# Fitting an antibody to a P-II nitrogen regulator

Let's begin with an aspartate. It sits near the end of a helix on our target, a bacterial P-II family nitrogen regulator, and the starting antibody Fv gathers a serine, an arginine, a tryptophan and a tyrosine around it. Every structure and binding outcome here is a prediction, with no measurement behind it.

Target sequence: MKNAWDERSGGTLELIVLVIKQAKFLDEILTGFVDIGIRGATVVGGRGMGQVLSSDVPIFASLKDMLPGLEFDTHMVFSVADREQVEKAMALVKEVCGDCDEDGIGVLFTLPVGRFMPIKG

Starting antibody: VH: QVQLVQSGAEVKETGESLNISCKVSGNSFNFRSISWVRQMPGNGLEWMGRIWPGISYKNYRPSFQGHVTISADKSTSTAYLQWRSLKASDTAMYYCARLPKRLLVPDGNQPSSVIWGQGTMVTVSS VL: EIVMTQSPLTLPVTPGAPASISCRSSQSVPFFNGFILLDWYLQKPGQSPQLLIYLVSKRASGVPDRFSGSGSGTDFTLKISRVEAEDVGVYYCMQRGQHPDFGQGTRLEIK

Predicted complex (target, then binder):
């Protein structure tokens, strides 16, 4: 019991960051996350998030360059998952978004998670 | 306007194999999962497993793992539930279903209704 | 596995009277993005199940407003303010995560 998250971290944990400009895909993507066993996600954004991401906040500067029109109806999704789940999450995002090669609909990237500790209330 | 149409009733004997189907109309087969749900006579509903055809992902309730196989054919938009060797306890009604979406509710323009197939009655005699 | 326990298992109701069905889970029902993944289904005699309530309290399309849902944590309730003859059937709660679990069902009868 003491090492439950060590068992989870037997594979590498990653933070999924999805930035997506159109809410219409979000339902399908998050439904898929539940189906493949991702245990939680946080969605921030909508019209308010578009304003934050379009502001001159330095940590988002490269996102503004990669996603033209970021300031409108933008959502960010944050979720911690293991490597296998990340691969499935990337596959489902690609499948749901289909042909996003003309104008960027969004971007998905991951960051390694060094330590992870659930805090139960 | 998604519809799930299941194959017809089956009467089988123990030890026989069986494959029942669920055809999905509409254009979402690849990027939504389809679940199979069992209802034994006089009993409640029991989720068996699901498949997401577009990413070849499937998972099972552990009690069904190894006893049934869930599969899909993307070219025909059809999901399958298969037994290699039926038992008398497999006598039940079997439904395919798309469980509810989450999220952008209320989304007045998105059809987020749950769709169930009509059911396939499987009767296994000894 | 989350055990979903419904009570009562059989509910005879006089037409026009209110009805209440309880659903209790063995552990907190999964949530995702702040939404509790708890749904209610009705299976009318001879029919496939149909969605009544999703995310604890939201009515599915076409469901009359006499149906309402509430609850949190491990305790959830479905209420029907005035039971009508068409409401006869078996009501199921369901938690929907990676491995969904149904309650055992509550059979609503007119009497």
């Amino acid at each position: 019991m003491k090492n439950a998250w060590d068992e989870r971290s037997g594979g590498t944990l990653e933070l999924i960051v999805l930035v997506i400009k159109q809410a219409k895909f979000l339902d399908e993507i998050l439904t898929g996350f539940v189906d493949i066993g991702i245990r939680g996600a946080t969605v921030v954004g909508g019209r308010g998030m578009g304003q934050v991401l379009s502001s001159d906040v330095p940590i988002f500067a490269s996102l503004k360059d990669m996603l033209p029109g970021l300031e409108f109806d933008t959502h960010m999704v944050f979720s911690v998952a293991d490597r296998e789940q990340v691969e499935k999450a990337m596959a489902l995002v690609k499948e749901v978004c289909g042909d996003c090669d003309e104008d960027g609909i969004g971007v998905l990237f991951t960051l390694p998670v060094g330590r992870f500790m659930p805090i139960k209330g | 306007q998604v519809q799930l149409v299941q194959s017809g009733a089956e009467v089988k004997e123990t030890g026989e194999s069986l494959n029942i189907s669920c055809k999905v109309s509409g254009n979402s087969f690849n990027f939504r999962s389809i679940s199979w749900v069992r209802q034994m006579p006089g009993n409640g509903l029991e989720w068996m497993g699901r498949i997401w055809p577009g990413i070849s992902y499937k998972n099972y309730r552990p009690s069904f793992q190894g006893h049934v196989t869930i599969s899909a054919d993307k070219s025909t938009s059809t999901a399958y539930l298969q037994w290699r060797s039926l038992k008398a306890s497999d006598t039940a009604m079997y439904y395919c279903a798309r469980l509810p979406k989450r999220l952008l509710v209320p989304d007045g323009n998105q059809p987020s209704s749950v769709i169930w197939g009509q059911g396939t009655m499987v009767t296994v005699s000894s | 596995e989350i055990v979903m326990t419904q009570s009562p298992l059989t509910l005879p109701v006089t037409p026009g009277a209110p009805a209440s069905i309880s659903c209790r889970s063995s552990q907190s029902v999964p949530f995702f993005n702040g939404f509790i993944l708890l749904d209610w289904y009705l299976q009318k005699p001879g029919q496939s199940p149909q969605l009544l309530i999703y995310l604890v309290s939201k009515r599915a399309s076409g469901v009359p407003d006499r149906f309402s849902g509430s609850g949190s944590g491990t305790d959830f309730t479905l209420k029907i303010s005035r039971v009508e003859a068409e409401d006869v059937g078996v009501y199921y709660c369901m938690q929907r995560g990676q491995h969904p679990d149904f309650g055992q069902g509550t059979r609503l009868e007119i009497k």

Antibody residues carry HC or LC for the heavy or light chain, and are numbered sequentially along each. Residues without that prefix belong to the target.

Our aspartate is D35, and its partners are HC S33, HC R50, HC W52 and HC Y57. The same helix carries acidic D27 and E28, along with nonpolar L30, F33 and V34, and leads into a loop from G37 to A41. Each design applies swaps to the best sequence so far, which we call the template.

## The CDR-H2 edge and the CDR-L1 patch

Our first design, HC R32->I + HC Y57->T, is computed to be strongly unfavorable. In the template, the arginine only grazes E28, while the tyrosine hydrogen-bonds to the D35 backbone and rests against D35, I36 and K88. The new antibody cannot be placed reliably on the target, so we have no contacts to compare and cannot blame either swap alone.

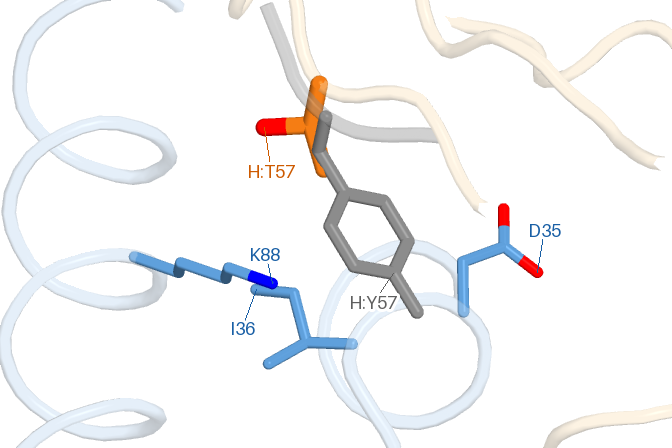
HC Y57->T is shown with target D35, I36 and K88, with the old side chain gray, the new one orange and the target's residues blue. These views use one predicted model apiece and draw its polar contacts as dashes; only those that persist from model to model count as bonds in the text.

HC N30->T + HC V105->Q + LC F32->I + LC N33->F comes out neutral in the computation. At LC 32, isoleucine keeps only V34 and R39 from the ring's broad footprint. LC F33 takes over much of that surface, but loses the asparagine's hydrogen bonds to the A41 and V43 backbones. HC T30 bonds to E95, and HC Q105 makes no lasting contact. Gains and losses may cancel, and the template stays.

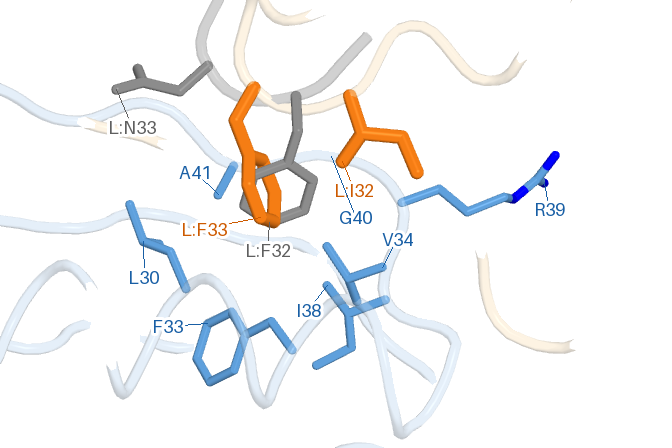
LC F32->I + LC N33->F is shown with target L30, F33, V34 and I38 through A41.

## CDR-H3 along the acidic helix

Next comes HC L103->F + HC L104->V + LC P30->L, which is computed to be favorable. Both old leucines hardly reach D27, whereas both replacements hydrogen-bond to it through their backbones. HC F103 also lies against L30, T31 and V34, and HC V104 against A23 and L26. LC L30 adds a backbone bond to R39 where proline had no stable contact. Closer seating of both loops plausibly helps, and this becomes the template.

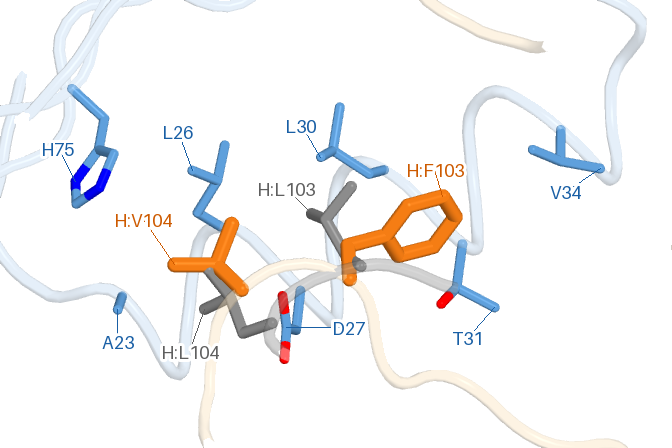
HC L103->F + HC L104->V is shown with target A23, L26, D27, L30, T31 and V34.

With HC K101->I + HC R102->D, the computed result is favorable. HC 101 gives up a salt bridge to E28, keeps its backbone bond to T31 and gains nonpolar contact with V34. HC D102 puts a negative charge near D27, which the arginine only brushed. We would expect those charge changes to hurt, so the contacts explain this poorly. Both swaps go forward.

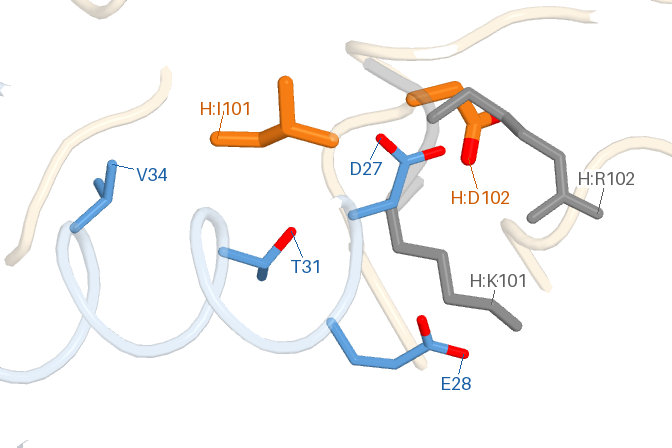
HC K101->I + HC R102->D appears beside target D27, E28, T31 and V34.

The pair HC R32->Q + HC D102->N is computed to be unfavorable. Asparagine removes the like charge beside D27, but glutamine loses the salt bridge that HC R32 makes with E28 in this template. That bridge may be worth more than the relief from repulsion. We keep neither swap.

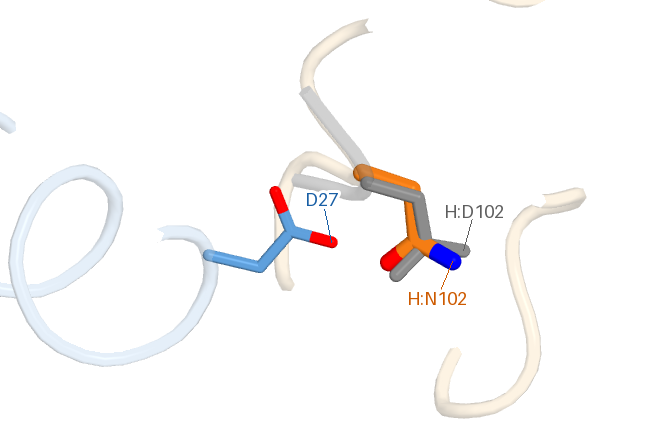
HC D102->N appears beside target D27.

For HC L99->F + HC P100->V, the computation is favorable, and we have a new template. Old and new residues alike only skim T31, so direct contact offers no explanation. Elsewhere, LC Q98 gains a hydrogen bond to the D35 backbone. Perhaps the swaps alter how the loops settle together.

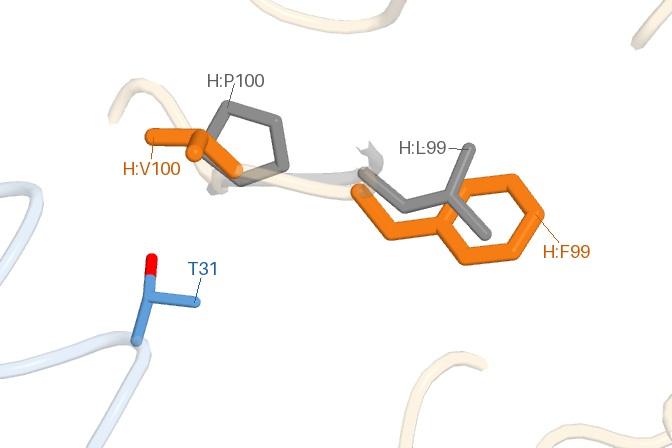
HC L99->F + HC P100->V is drawn with target T31.

## The flank around E95

Now take HC F31->L + HC W52->Y + HC F103->L. It is computed to be unfavorable, so the template stands. HC L31 picks up E95 and V96, and HC L103 keeps the phenylalanine's contacts. HC Y52 covers the same residues as tryptophan but lacks its hydrogen bond to D35, while the LC Q98 bond moves from the D35 backbone to that of I36. A looser hold on D35 is a possible cause.

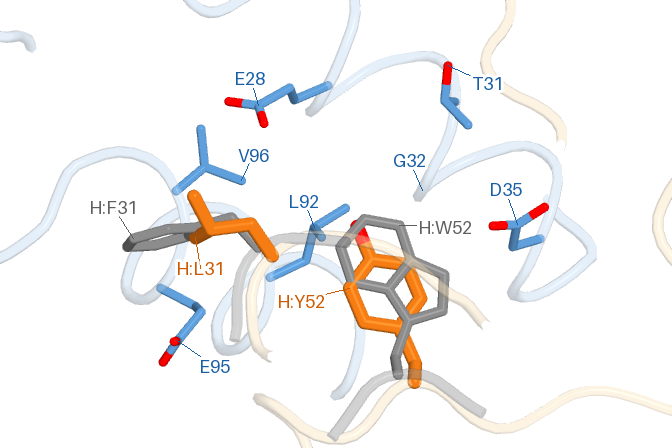
HC F31->L + HC W52->Y is drawn with target G32, D35, L92, E95 and V96.

HC F31->H + LC L30->N also has an unfavorable computed outcome. Histidine bonds to the E95 backbone and touches V96, where phenylalanine had no lasting contact. However, LC 30 lets go of R39, and D35 loses both HC W52 and a salt bridge from LC R96. Those losses appear to outweigh the gain, and we discard the design.

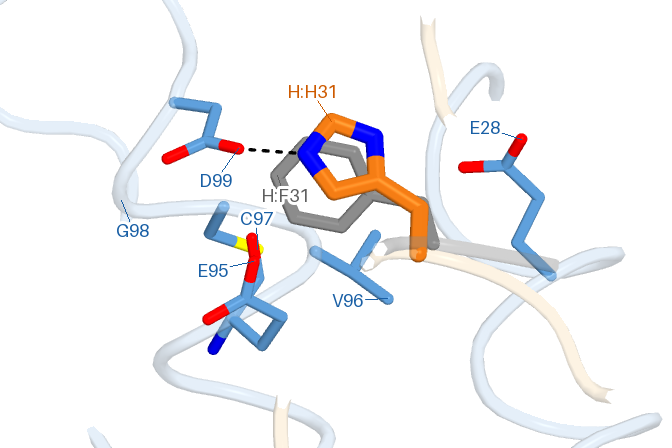
HC F31->H is shown near target E28, E95 and V96.

Combine HC G54->I + HC Y57->S + HC F99->Y, and the design is computed to be strongly unfavorable. HC I54 reaches E95, and HC 99 still only skims T31. HC S57 bonds to K88 but abandons D35 and I36. Elsewhere, LC Q98 loses its D35 bond, and LC F32 slips off I38 and R39. The cost may be spread over both chains, and nothing carries forward.

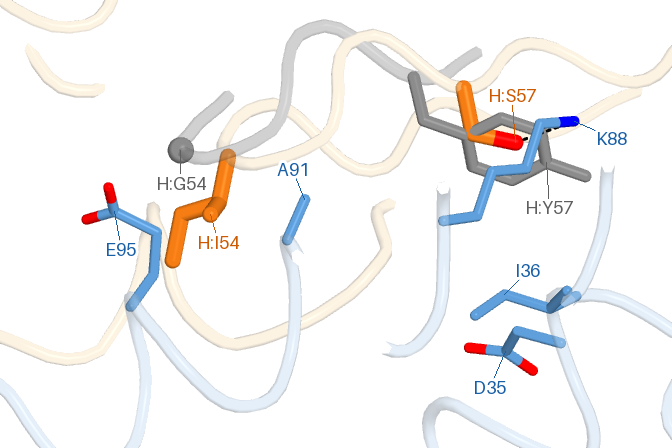
HC G54->I + HC Y57->S is shown with target D35, I36, K88, A91 and E95.

## The K88 edge and the loop leading to A41

HC Y57->N + HC V104->R + LC L30->V + LC F32->Y is computed to be unfavorable. HC R104 gains a salt bridge to D27 but leaves L26. HC N57 loses the tyrosine's hold on D35, LC V30 loses R39, and LC Y32 retains only G40 and A41. The new charge pair seemingly cannot repay so much lost packing, and the template is unchanged.

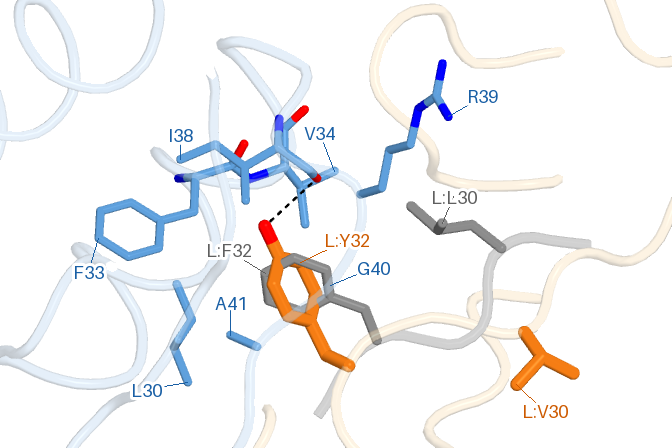
LC L30->V + LC F32->Y appears with target L30, F33, V34 and I38 through A41.

The computed effect of HC F31->T + HC Y57->F + LC F32->Y is neutral, so we stay with the template. HC F57 preserves the ring's packing without the hydrogen bond, suggesting that the hydroxyl is dispensable. This time LC Y32 keeps most of the old footprint and bonds to the I38 backbone, while HC T31 reaches E95 and V96. Notice how differently the same tyrosine sits when its companion swaps change.

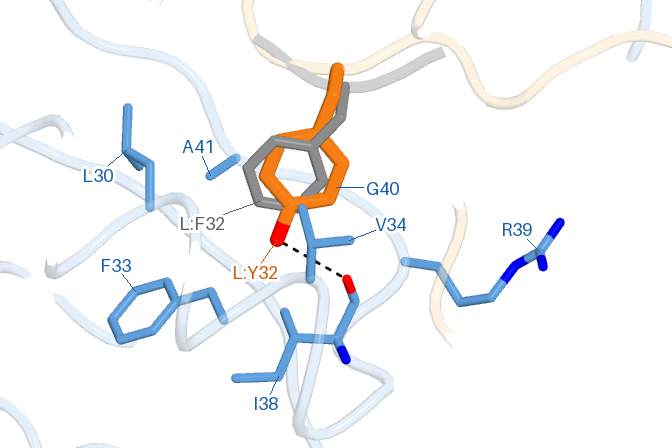
LC F32->Y appears with target L30, F33, V34 and I38 through A41.

Then we have HC S33->N + HC Y57->S + HC S113->K + LC N33->A, computed to be favorable. HC K113 forms a salt bridge with D27, where serine made no stable contact. HC N33 maintains the bond to D35, and LC A33 loses V43 but keeps the backbone pairing with A41. HC S57 gives up the ring's contacts and just grazes K88, so that tyrosine is not essential. The new bridge may compensate, though no design isolates it. All four swaps enter the template.

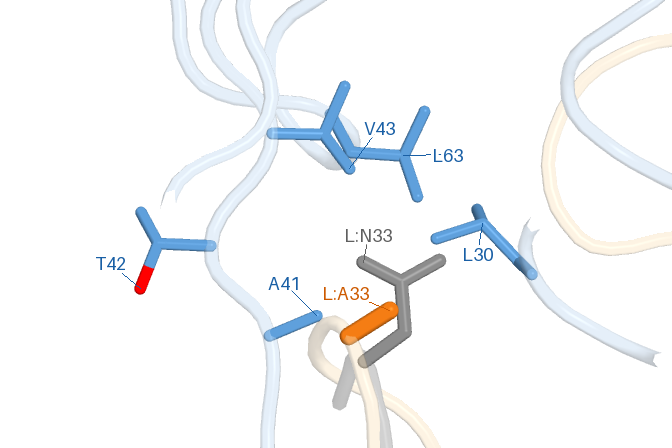
LC N33->A is drawn with target L30, A41, T42, V43 and L63.

## Around D35

HC R50->N + HC F103->Q + LC A33->K gives an unfavorable computed result, and we set it aside. HC N50 loses the arginine's salt bridge and hydrogen bond with D35. HC Q103 keeps its backbone bond to D27 but leaves L30, and LC K33 no longer pairs with A41. Any of these losses could contribute.

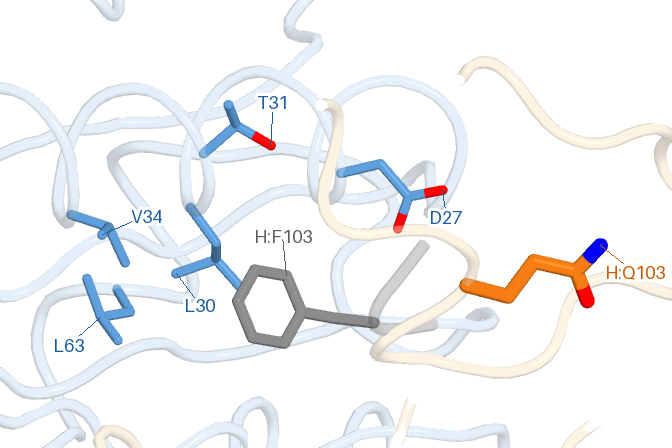
HC F103->Q is shown with target D27, L30, T31, V34 and L63.

The design HC R50->I + HC F99->W + HC D102->I + LC G97->L is computed to be strongly unfavorable, and the template holds. HC I50 touches D35 but cannot pair with its charge. HC I102 removes the like charge near D27, while HC W99 and LC L97 scarcely meet the target. LC F32 loses V34 and I38, and LC L30 loses R39. The missing bridge probably matters, and the added bulk may displace neighboring loops.

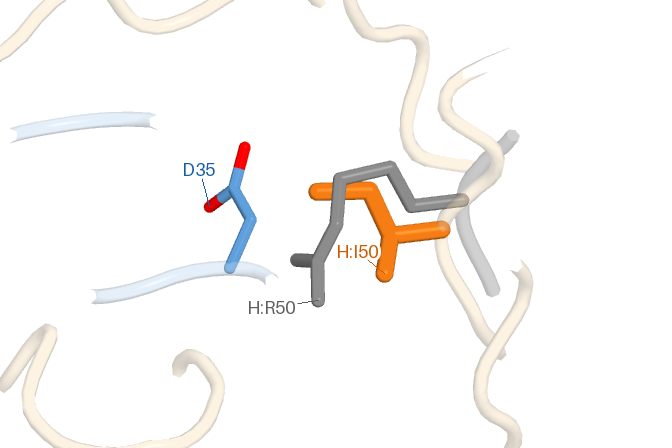
HC R50->I is shown beside target D35.

## The interface as a whole

The best design is the template that emerges from HC S33->N + HC Y57->S + HC S113->K + LC N33->A. It also carries HC L99->F + HC P100->V + HC K101->I + HC R102->D + HC L103->F + HC L104->V + LC P30->L. Against the start, it is computed to be strongly favorable, with a confidently modelled interface.

Its sequence: VH: QVQLVQSGAEVKETGESLNISCKVSGNSFNFRNISWVRQMPGNGLEWMGRIWPGISSKNYRPSFQGHVTISADKSTSTAYLQWRSLKASDTAMYYCARFVIDFVVPDGNQPSKVIWGQGTMVTVSS VL: EIVMTQSPLTLPVTPGAPASISCRSSQSVLFFAGFILLDWYLQKPGQSPQLLIYLVSKRASGVPDRFSGSGSGTDFTLKISRVEAEDVGVYYCMQRGQHPDFGQGTRLEIK

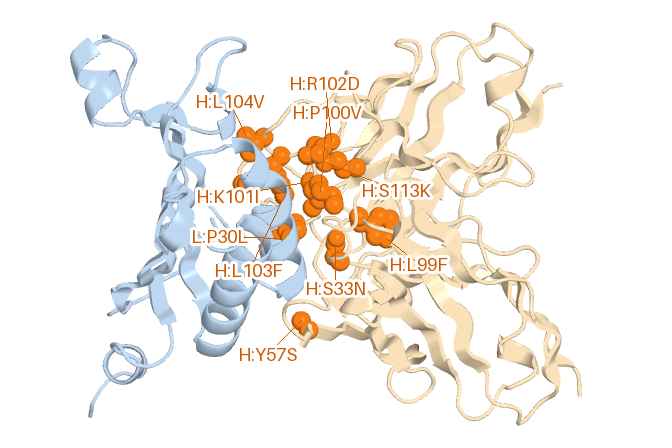
The whole final complex shows the target in pale blue and the antibody in pale orange, with side chains that differ from the start as orange spheres.

So what does this target want? Because the swaps come in groups, preferences at single positions remain inferences. The predictions favor surrounding D35 with positive charges, from HC R50 and LC R96, and hydrogen-bond donors, from HC N33 and LC Q98, with HC W52 packed alongside. They also favor positive partners for the other acids on that helix: HC R32 and HC R98 for E28, and HC K113 for D27.

Nonpolar side chains suit the surface nearby. HC F103 and HC V104 cover L30 and L26 while their backbones bond to D27. An aromatic ring at LC 32 spans V34 and the following loop, LC L30 rests on R39, and a small LC 33 allows backbone pairing with A41.

The predictions discourage removing the charge at HC 50 or HC 32, shrinking the footprint of LC 30 and LC 32 without replacing it, and trading contacts at D35 for contacts at E95. Losing the ring at HC 57 is risky, and is computed to be favorable only in the combination that also adds the bridge to D27.